Interviewer: The target is chromosome partition protein Smc from Candidatus Dojkabacteria: MAGAPQIGQLKSEISSAEKQKGAVSNQRSELQKGISQMQDAISSIGSNITRLRSQLSGQIPPEARKQITDQLSKLNNQRKTLQLRLAKAREQLGQTSEAIKGISAGIAARKSALTRLTGQLTRMPMYNREMGTKKG

The starting minibinder is: MRWSWRSSRLQQLLQLLLLALQIMEYLFDGLEDFDDNGAFADGDPEAAERRRRRLQDFRERTARKFAKEASKMQKEFAS

Here is the predicted structure of the unmutated complex.
């Protein structure tokens, strides 16, 4: 019976791959949540930039104008820093997505092989003889 | 890189998990330095403090989750 050890091997590989896919999927989910939270922080920085620019449109003392322009410079730098960090996080998100695709394709291929191998075994006379004797 | 199905797959996966942890630490590094000069204190210091605490809690929970997953993968690799 040439197929029985291969069936066990395929089932073990599928089980291991499902666990690995779960771990990478959890990683991807947490990365996405982190990216979303920092996108919200960037939006808050943008709102503050708009508010401070509106204050510059009015009549204000020179000292207040300098304080506002200094704060705008800092907020713009913080936004640029966060945008750079988000770009790296999105790159990592892509790598986790590619790993999930690879693991999923391997699982699908092994499930197909398992189905075909099981069908071949049910047509073999020795396998059918064993299944046919369980009446009793 | 093409995903390998054998034992090198487990090593690649472990490295992927560790890199993700490093990226999350990088993303939130110096979070107190982004005490926003206004971004989290948009005229509502209680809201800014709630957001800062939420981000810190998320950072800590995520670090624990990634460490736990990496430990599980290392045990599977060692067997």
């Amino acid at each position: 019976m040439a197929g029985a050890p291969q069936i066990g091997q395929l089932k073990s590989e599928i089980s291991s791959a499902e666990k690995q896919k779960g771990a990478v999927s959890n990683q991807r989910s947490e990365l996405q949540k982190g990216i979303s939270q920092m996108q919200d922080a960037i939006s808050s920085i943008g709102s503050n930039i708009t508010r401070l620019r509106s204050q510059l449109s009015g009549q204000i003392p020179p000292e207040a104008r300098k304080q506002i322009t200094d704060q705008l410079s800092k907020l713009n730098n913080q936004r640029k820093t966060l945008q750079l960090r988000l770009a790296k996080a999105r790159e990592q998100l892509g790598q986790t997505s590619e790993a999930i695709k690879g693991i999923s394709a391997g699982i699908a291929a092994r499930k197909s092989a398992l189905t075909r191998l099981t069908g071949q075994l049910t047509r073999m006379p020795m396998y059918n003889r064993e299944m046919g004797t369980k009446k009793g | 890189m093409r995903w390998s199905w054998r034992s090198s797959r487990l090593q690649q996966l472990l490295q992927l998990l560790l890199l993700a942890l490093q990226i999350m630490e990088y993303l939130f590094d110096g979070l107190e330095d982004f005490d926003d000069n206004g971004a989290f204190a948009d005229g509502d210091p209680e809201a800014a403090e709630r957001r800062r605490r939420r981000l810190q809690d998320f950072r800590e929970r995520t670090a624990r989750k990634f460490a736990k997953e990496a430990s599980k993968m290392q045990k599977e690799f060692a067997s």

Designer: All structures and binding outcomes here are computed predictions, with no measurements behind them.

Interviewer: Should threonine in place of the binder's Leu13, with methionine in place of Phe66, be avoided?

Designer: Yes, predicted binding drops sharply. Leu13 rests against target Gln20 and Val24, and Phe66 against target Gln27 and Glu30. The variant has no reliable placement. Lost nonpolar surface may be responsible, but neither mutation is tested alone.

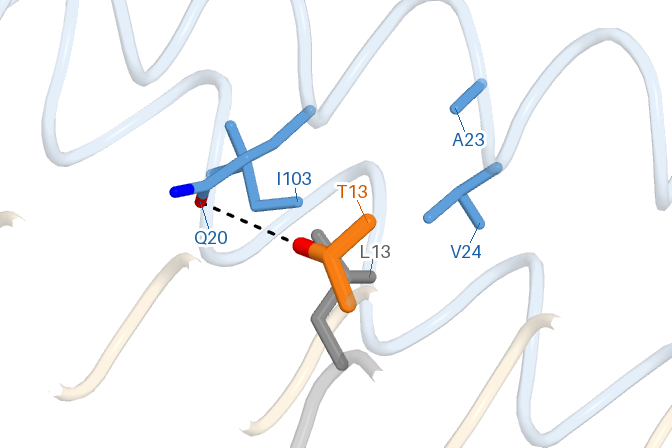
Threonine in place of Leu13 near target Gln20 and Val24, with the old side chain gray, the new one orange and target residues blue. Each close-up shows one of several predicted models, with close polar atoms joined by dashes; the text counts only contacts that most of the models share.

Interviewer: Does arginine in place of Lys65 help or hurt?

Designer: It hurts, in the prediction. Lys65 lies against target Glu30 and forms a salt bridge with it. Arginine keeps the charge, yet leaves the binding position uncertain, so its broader tip may fit poorly.

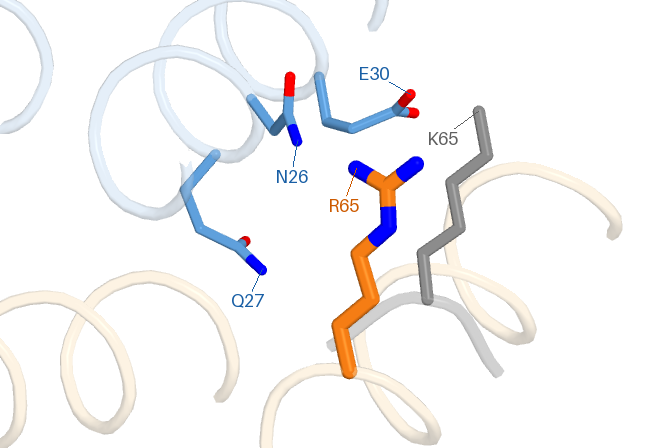
Arginine in place of Lys65, with target Asn26, Gln27 and Glu30.

Interviewer: If lysine were put in place of Trp5, would binding suffer?

Designer: Yes, predicted binding suffers badly. Trp5 covers target Glu13, Ala17, Gly106, Ile107 and Arg110. No dependable complex emerges with lysine, which probably cannot replace that broad ring and may be repelled by Arg110.

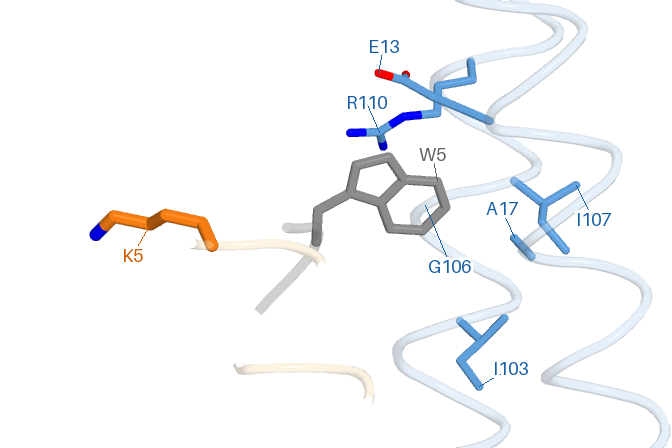
Lysine in place of Trp5, overlaid on the earlier pose, with target Glu13, Ile107 and Arg110.

Interviewer: Gain, loss or no change from isoleucine in place of Arg9?

Designer: A large predicted loss. Arg9 hydrogen-bonds to target Gln20, which isoleucine's side chain cannot do. That may matter, though the variant's placement is too uncertain to tell. The starting design remains the current lead.

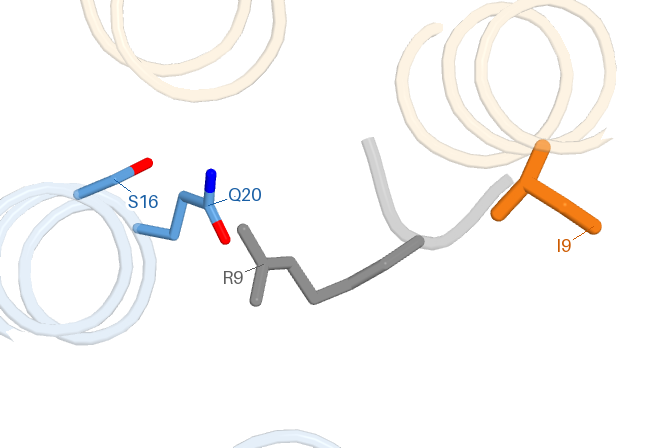
Isoleucine in place of Arg9, overlaid on the earlier pose, with target Ser16 and Gln20.

Interviewer: Should we avoid asparagine in place of Ala20, with tyrosine in place of Glu69?

Designer: No, the pair boosts predicted binding and enters the current lead. Ala20 merely touches target Gln27, whereas Asn20 hydrogen-bonds to Gln27, Gln92 and Thr96. Glu69 sits against target Ala23, while Tyr69 lies on Asn26 and Gln27. An amide that donates and accepts hydrogen bonds plausibly suits this polar patch, but either mutation could contribute.

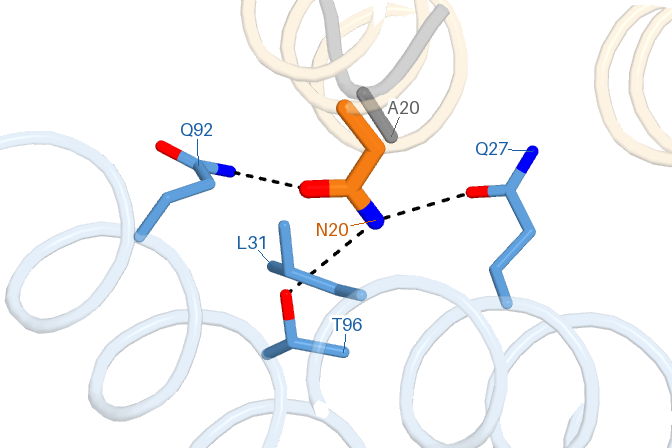
Asparagine in place of Ala20, with target Gln27, Gln92 and Thr96.

Interviewer: Does lysine in place of Tyr26, with tryptophan in place of Phe34, help or hurt?

Designer: It is predicted to hurt. Lys26 keeps the backbone hydrogen bond to target Arg85 but loses tyrosine's packing against Arg85 and Lys88, and brings positive charge near both. Trp34 leaves phenylalanine's place on target Gln78, Thr81 and Leu82 for Ala41 and Ile45. Either change could be costly.

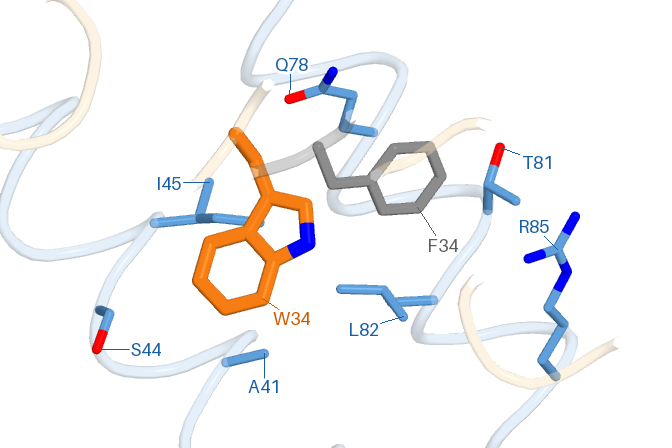
Tryptophan in place of Phe34, with target Ala41, Ile45, Gln78 and Leu82.

Interviewer: With serine in place of Asn20 and isoleucine in place of Tyr26, would binding suffer?

Designer: Yes, severely, by prediction. The shorter Ser20 hydrogen-bonds only to target Gln27. Ile26 touches target Lys88, Ala89 and Gln92 but loses the backbone bond to Arg85. The binder also shifts, suggesting that these bonds help position it.

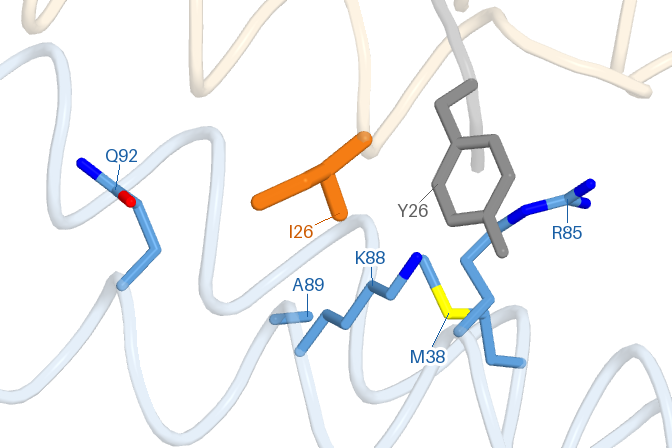
Isoleucine in place of Tyr26, with target Arg85, Lys88, Ala89 and Gln92.

Interviewer: Gain, loss or no change from glutamine in place of Asn20?

Designer: A predicted loss. Glutamine trades the bonds to target Gln27, Gln92 and Thr96 for a bond to Gln95. The amide is the same but sits a carbon farther out, so reach appears to matter.

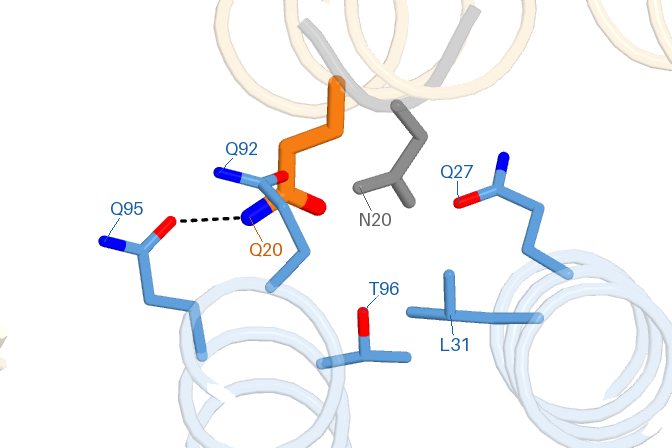
Glutamine in place of Asn20, with target Gln27, Gln92, Gln95 and Thr96.

Interviewer: Should isoleucine in place of Leu27 be avoided?

Designer: No, it improves predicted binding, and the current lead adopts it. Ile27 keeps leucine's contacts with target Gly34, Met38 and Ala89, while giving up Arg85. Binder Ile23 gains contact with target Leu31, and binder Leu31 with target Gln37, though binder Phe28 loses its packing. The different branching may seat the helix better.

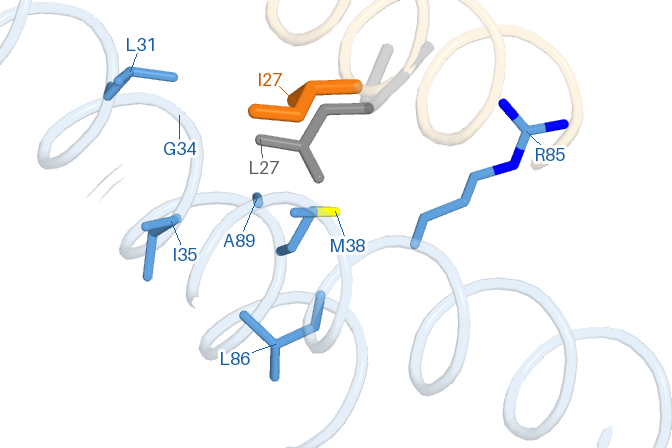
Isoleucine in place of Leu27, with target Gly34, Met38, Arg85 and Ala89.

Interviewer: Does isoleucine in place of Ala41, with glycine in place of Asp42, help or hurt?

Designer: It hurts considerably in the prediction. Neither loop position holds a lasting target contact, before or after. Yet the binder moves, and its Phe58 comes away from target Lys33, Gly34 and Gln37. A change in loop shape or flexibility may be acting indirectly.

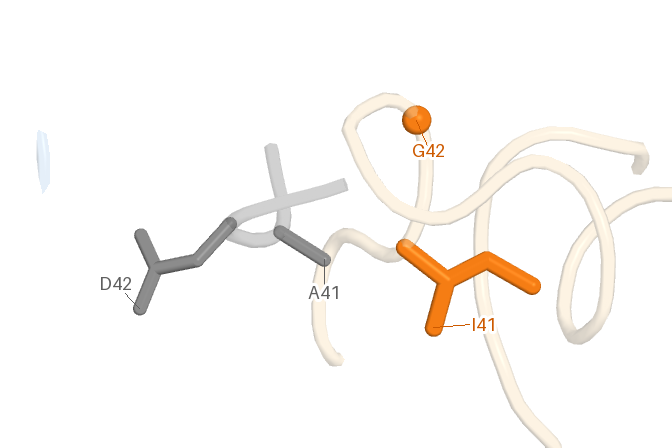
Isoleucine and glycine in place of Ala41 and Asp42, with the old binder overlaid on the new pose and no target residue close enough to draw.

Interviewer: If we put histidine in place of Leu17 and proline in place of Gly43, would binding suffer?

Designer: No, predicted binding actually improves, and both join the current lead. His17 only grazes target Gln27, where leucine packed, and position 43 has no stable target contact either way. Proline might stiffen the loop, but the contacts don't explain the gain.

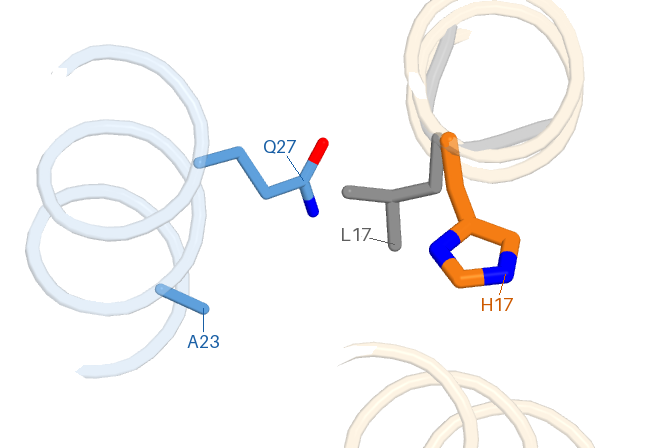
Histidine in place of Leu17, with target Ala23 and Gln27.

Interviewer: Gain, loss or no change from lysine in place of Leu19, leucine in place of Asn37 and tryptophan in place of Phe58?

Designer: A predicted gain, and all are carried forward. Lys19 settles against target Gln92, which leucine only brushed. Leu37 keeps asparagine's contact with target Gln78 but loses Lys74. Trp58 retains the packing on target Lys33, Gly34 and Gln37, and its ring NH can supply the new hydrogen bond to Glu30. Their separate contributions are unresolved.

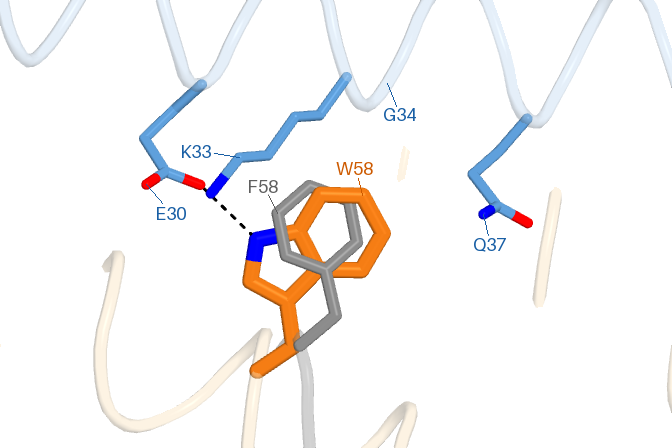
Tryptophan in place of Phe58, with target Glu30, Lys33, Gly34 and Gln37.

Interviewer: Should methionine in place of Leu37, with alanine in place of Glu76, be avoided?

Designer: Not necessarily; the pair is predicted to be neutral, so the current lead stays. Met37 touches target Lys74 instead of Gln78, and Ala76 loses only glutamate's faint contact with target Gln20. Both positions seem tolerant.

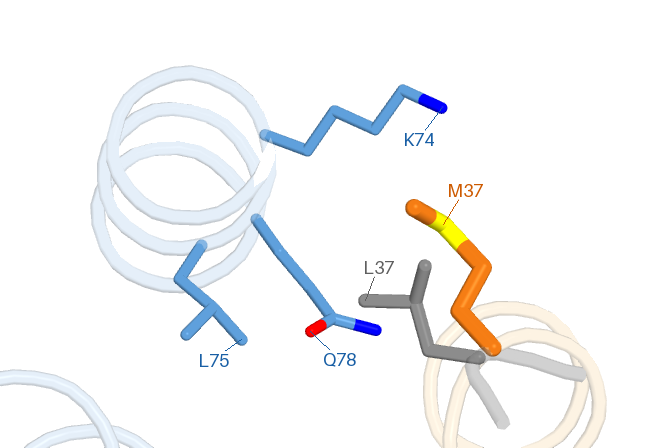
Methionine in place of Leu37, with target Lys74, Leu75 and Gln78.

Interviewer: Does glutamate in place of Tyr26, with isoleucine in place of Ala41, help or hurt?

Designer: Neither, by prediction, and they aren't kept. Glu26 preserves the backbone bond to target Arg85 and swaps ring packing for a salt bridge with Lys88, perhaps an even trade. Ile41 newly touches target Asn48. Its tolerance here suggests that the earlier loop setback involved Gly42.

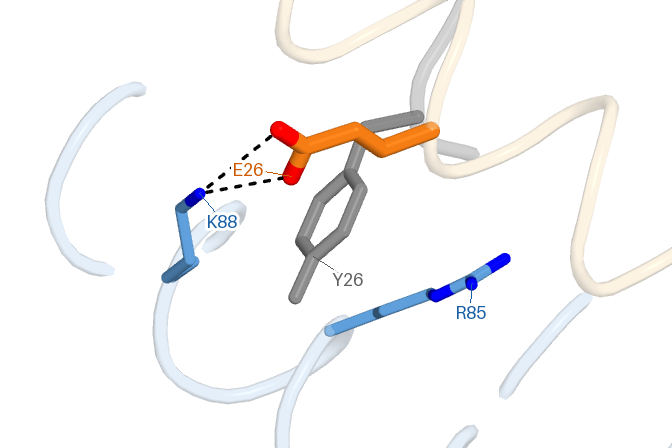
Glutamate in place of Tyr26, with target Arg85 and Lys88.

Interviewer: Would binding suffer with serine in place of Trp58?

Designer: Yes, predicted binding falls. Serine loses both the hydrogen bond to target Glu30 and the packing on Lys33, Gly34 and Gln37. This step isolates position 58 and suggests that a large ring is useful over the surface glycine leaves open.

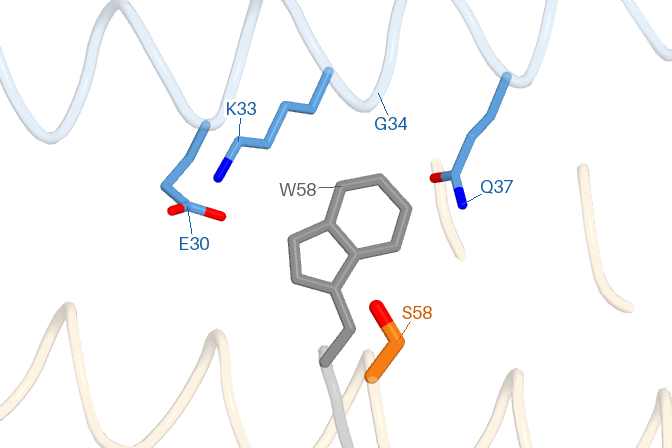
Serine in place of Trp58, with target Glu30, Lys33, Gly34 and Gln37.

Interviewer: Gain, loss or no change from glutamate in place of Arg6, aspartate in place of Asn20 and lysine in place of Leu31?

Designer: A large predicted loss, with no trustworthy binding position. Glu6 reverses the charge that paired with target Glu13. Asp20 lacks the hydrogen-bond donor asparagine offers around target Gln27, Gln92 and Thr96. Lys31 puts charge where leucine packed against target Gln37 and Met38. Any of these could contribute.

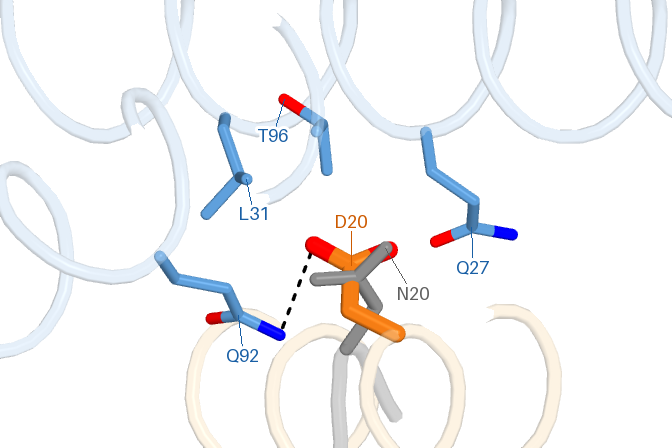
Aspartate in place of Asn20, with target Gln27, Gln92 and Thr96.

Interviewer: Should we avoid glutamine in place of Gly38, with isoleucine in place of Ala41?

Designer: Not necessarily; predicted binding holds steady, and the current lead stands. Neither original residue has a lasting target contact. Gln38 hydrogen-bonds to target Asn48, and Ile41 reaches Gln71 and Leu75. However, binder Lys65 loses its hold on target Asn26, so gains and losses may cancel.

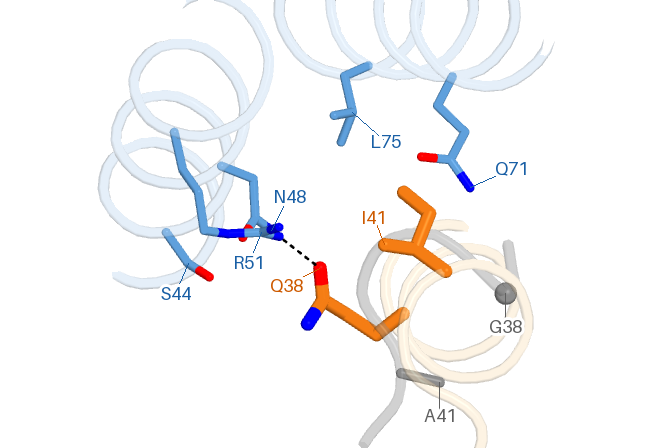
Glutamine and isoleucine in place of Gly38 and Ala41, with the old binder overlaid on the new pose, near target Asn48, Gln71 and Leu75.

Interviewer: Which design is best overall?

Designer: The one carrying His17, Lys19, Asn20, Ile27, Leu37, Pro43, Trp58 and Tyr69. It is predicted to bind far better than the start, with a confidently modelled interface: MRWSWRSSRLQQLLQLHLKNLQIMEYIFDGLEDFDDLGAFADPDPEAAERRRRRLQDWRERTARKFAKYASKMQKEFAS

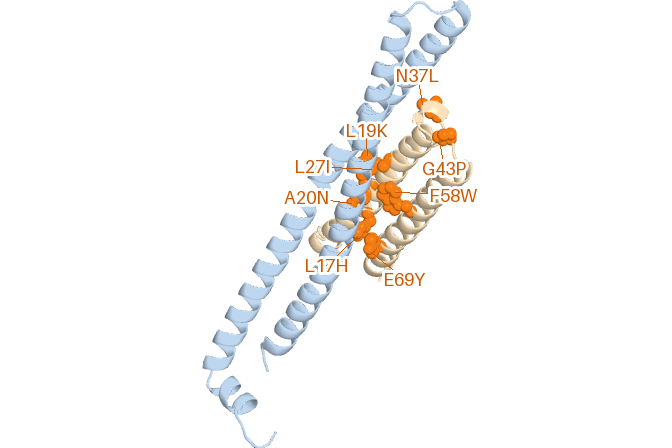
The final complex, with the target pale blue, the binder pale orange and side chains that differ from the start as orange spheres.

Interviewer: What does this target want from a binder?

Designer: The predictions favor nonpolar packing around a precisely placed polar group. On the binder's first helix, that means asparagine at 20 for target Gln27, Gln92 and Thr96, and isoleucine at 27 against target Gly34, Met38 and Ala89. Binder Leu13, Ile23, Leu31 and Phe34 extend the packing, and Arg6 pairs with target Glu13. Position 26 appears to accept tyrosine or glutamate beside target Arg85 and Lys88.

On the second helix, they favor a large aromatic at 58 over target Gly34, with binder Lys65, Phe66 and Tyr69 covering the stretch from target Asn26 to Glu30.

They disfavor glutamine at binder position 20, serine at 58 and arginine at 65. Lysine at 5 and isoleucine at 9 also fare badly, although neither Trp5 nor Arg9 makes a clearly favorable contact in the final model. Serine or aspartate at 20 and glycine at 42 are suspect, but only from combined mutations. Extra loop contacts alone promise no predicted gain.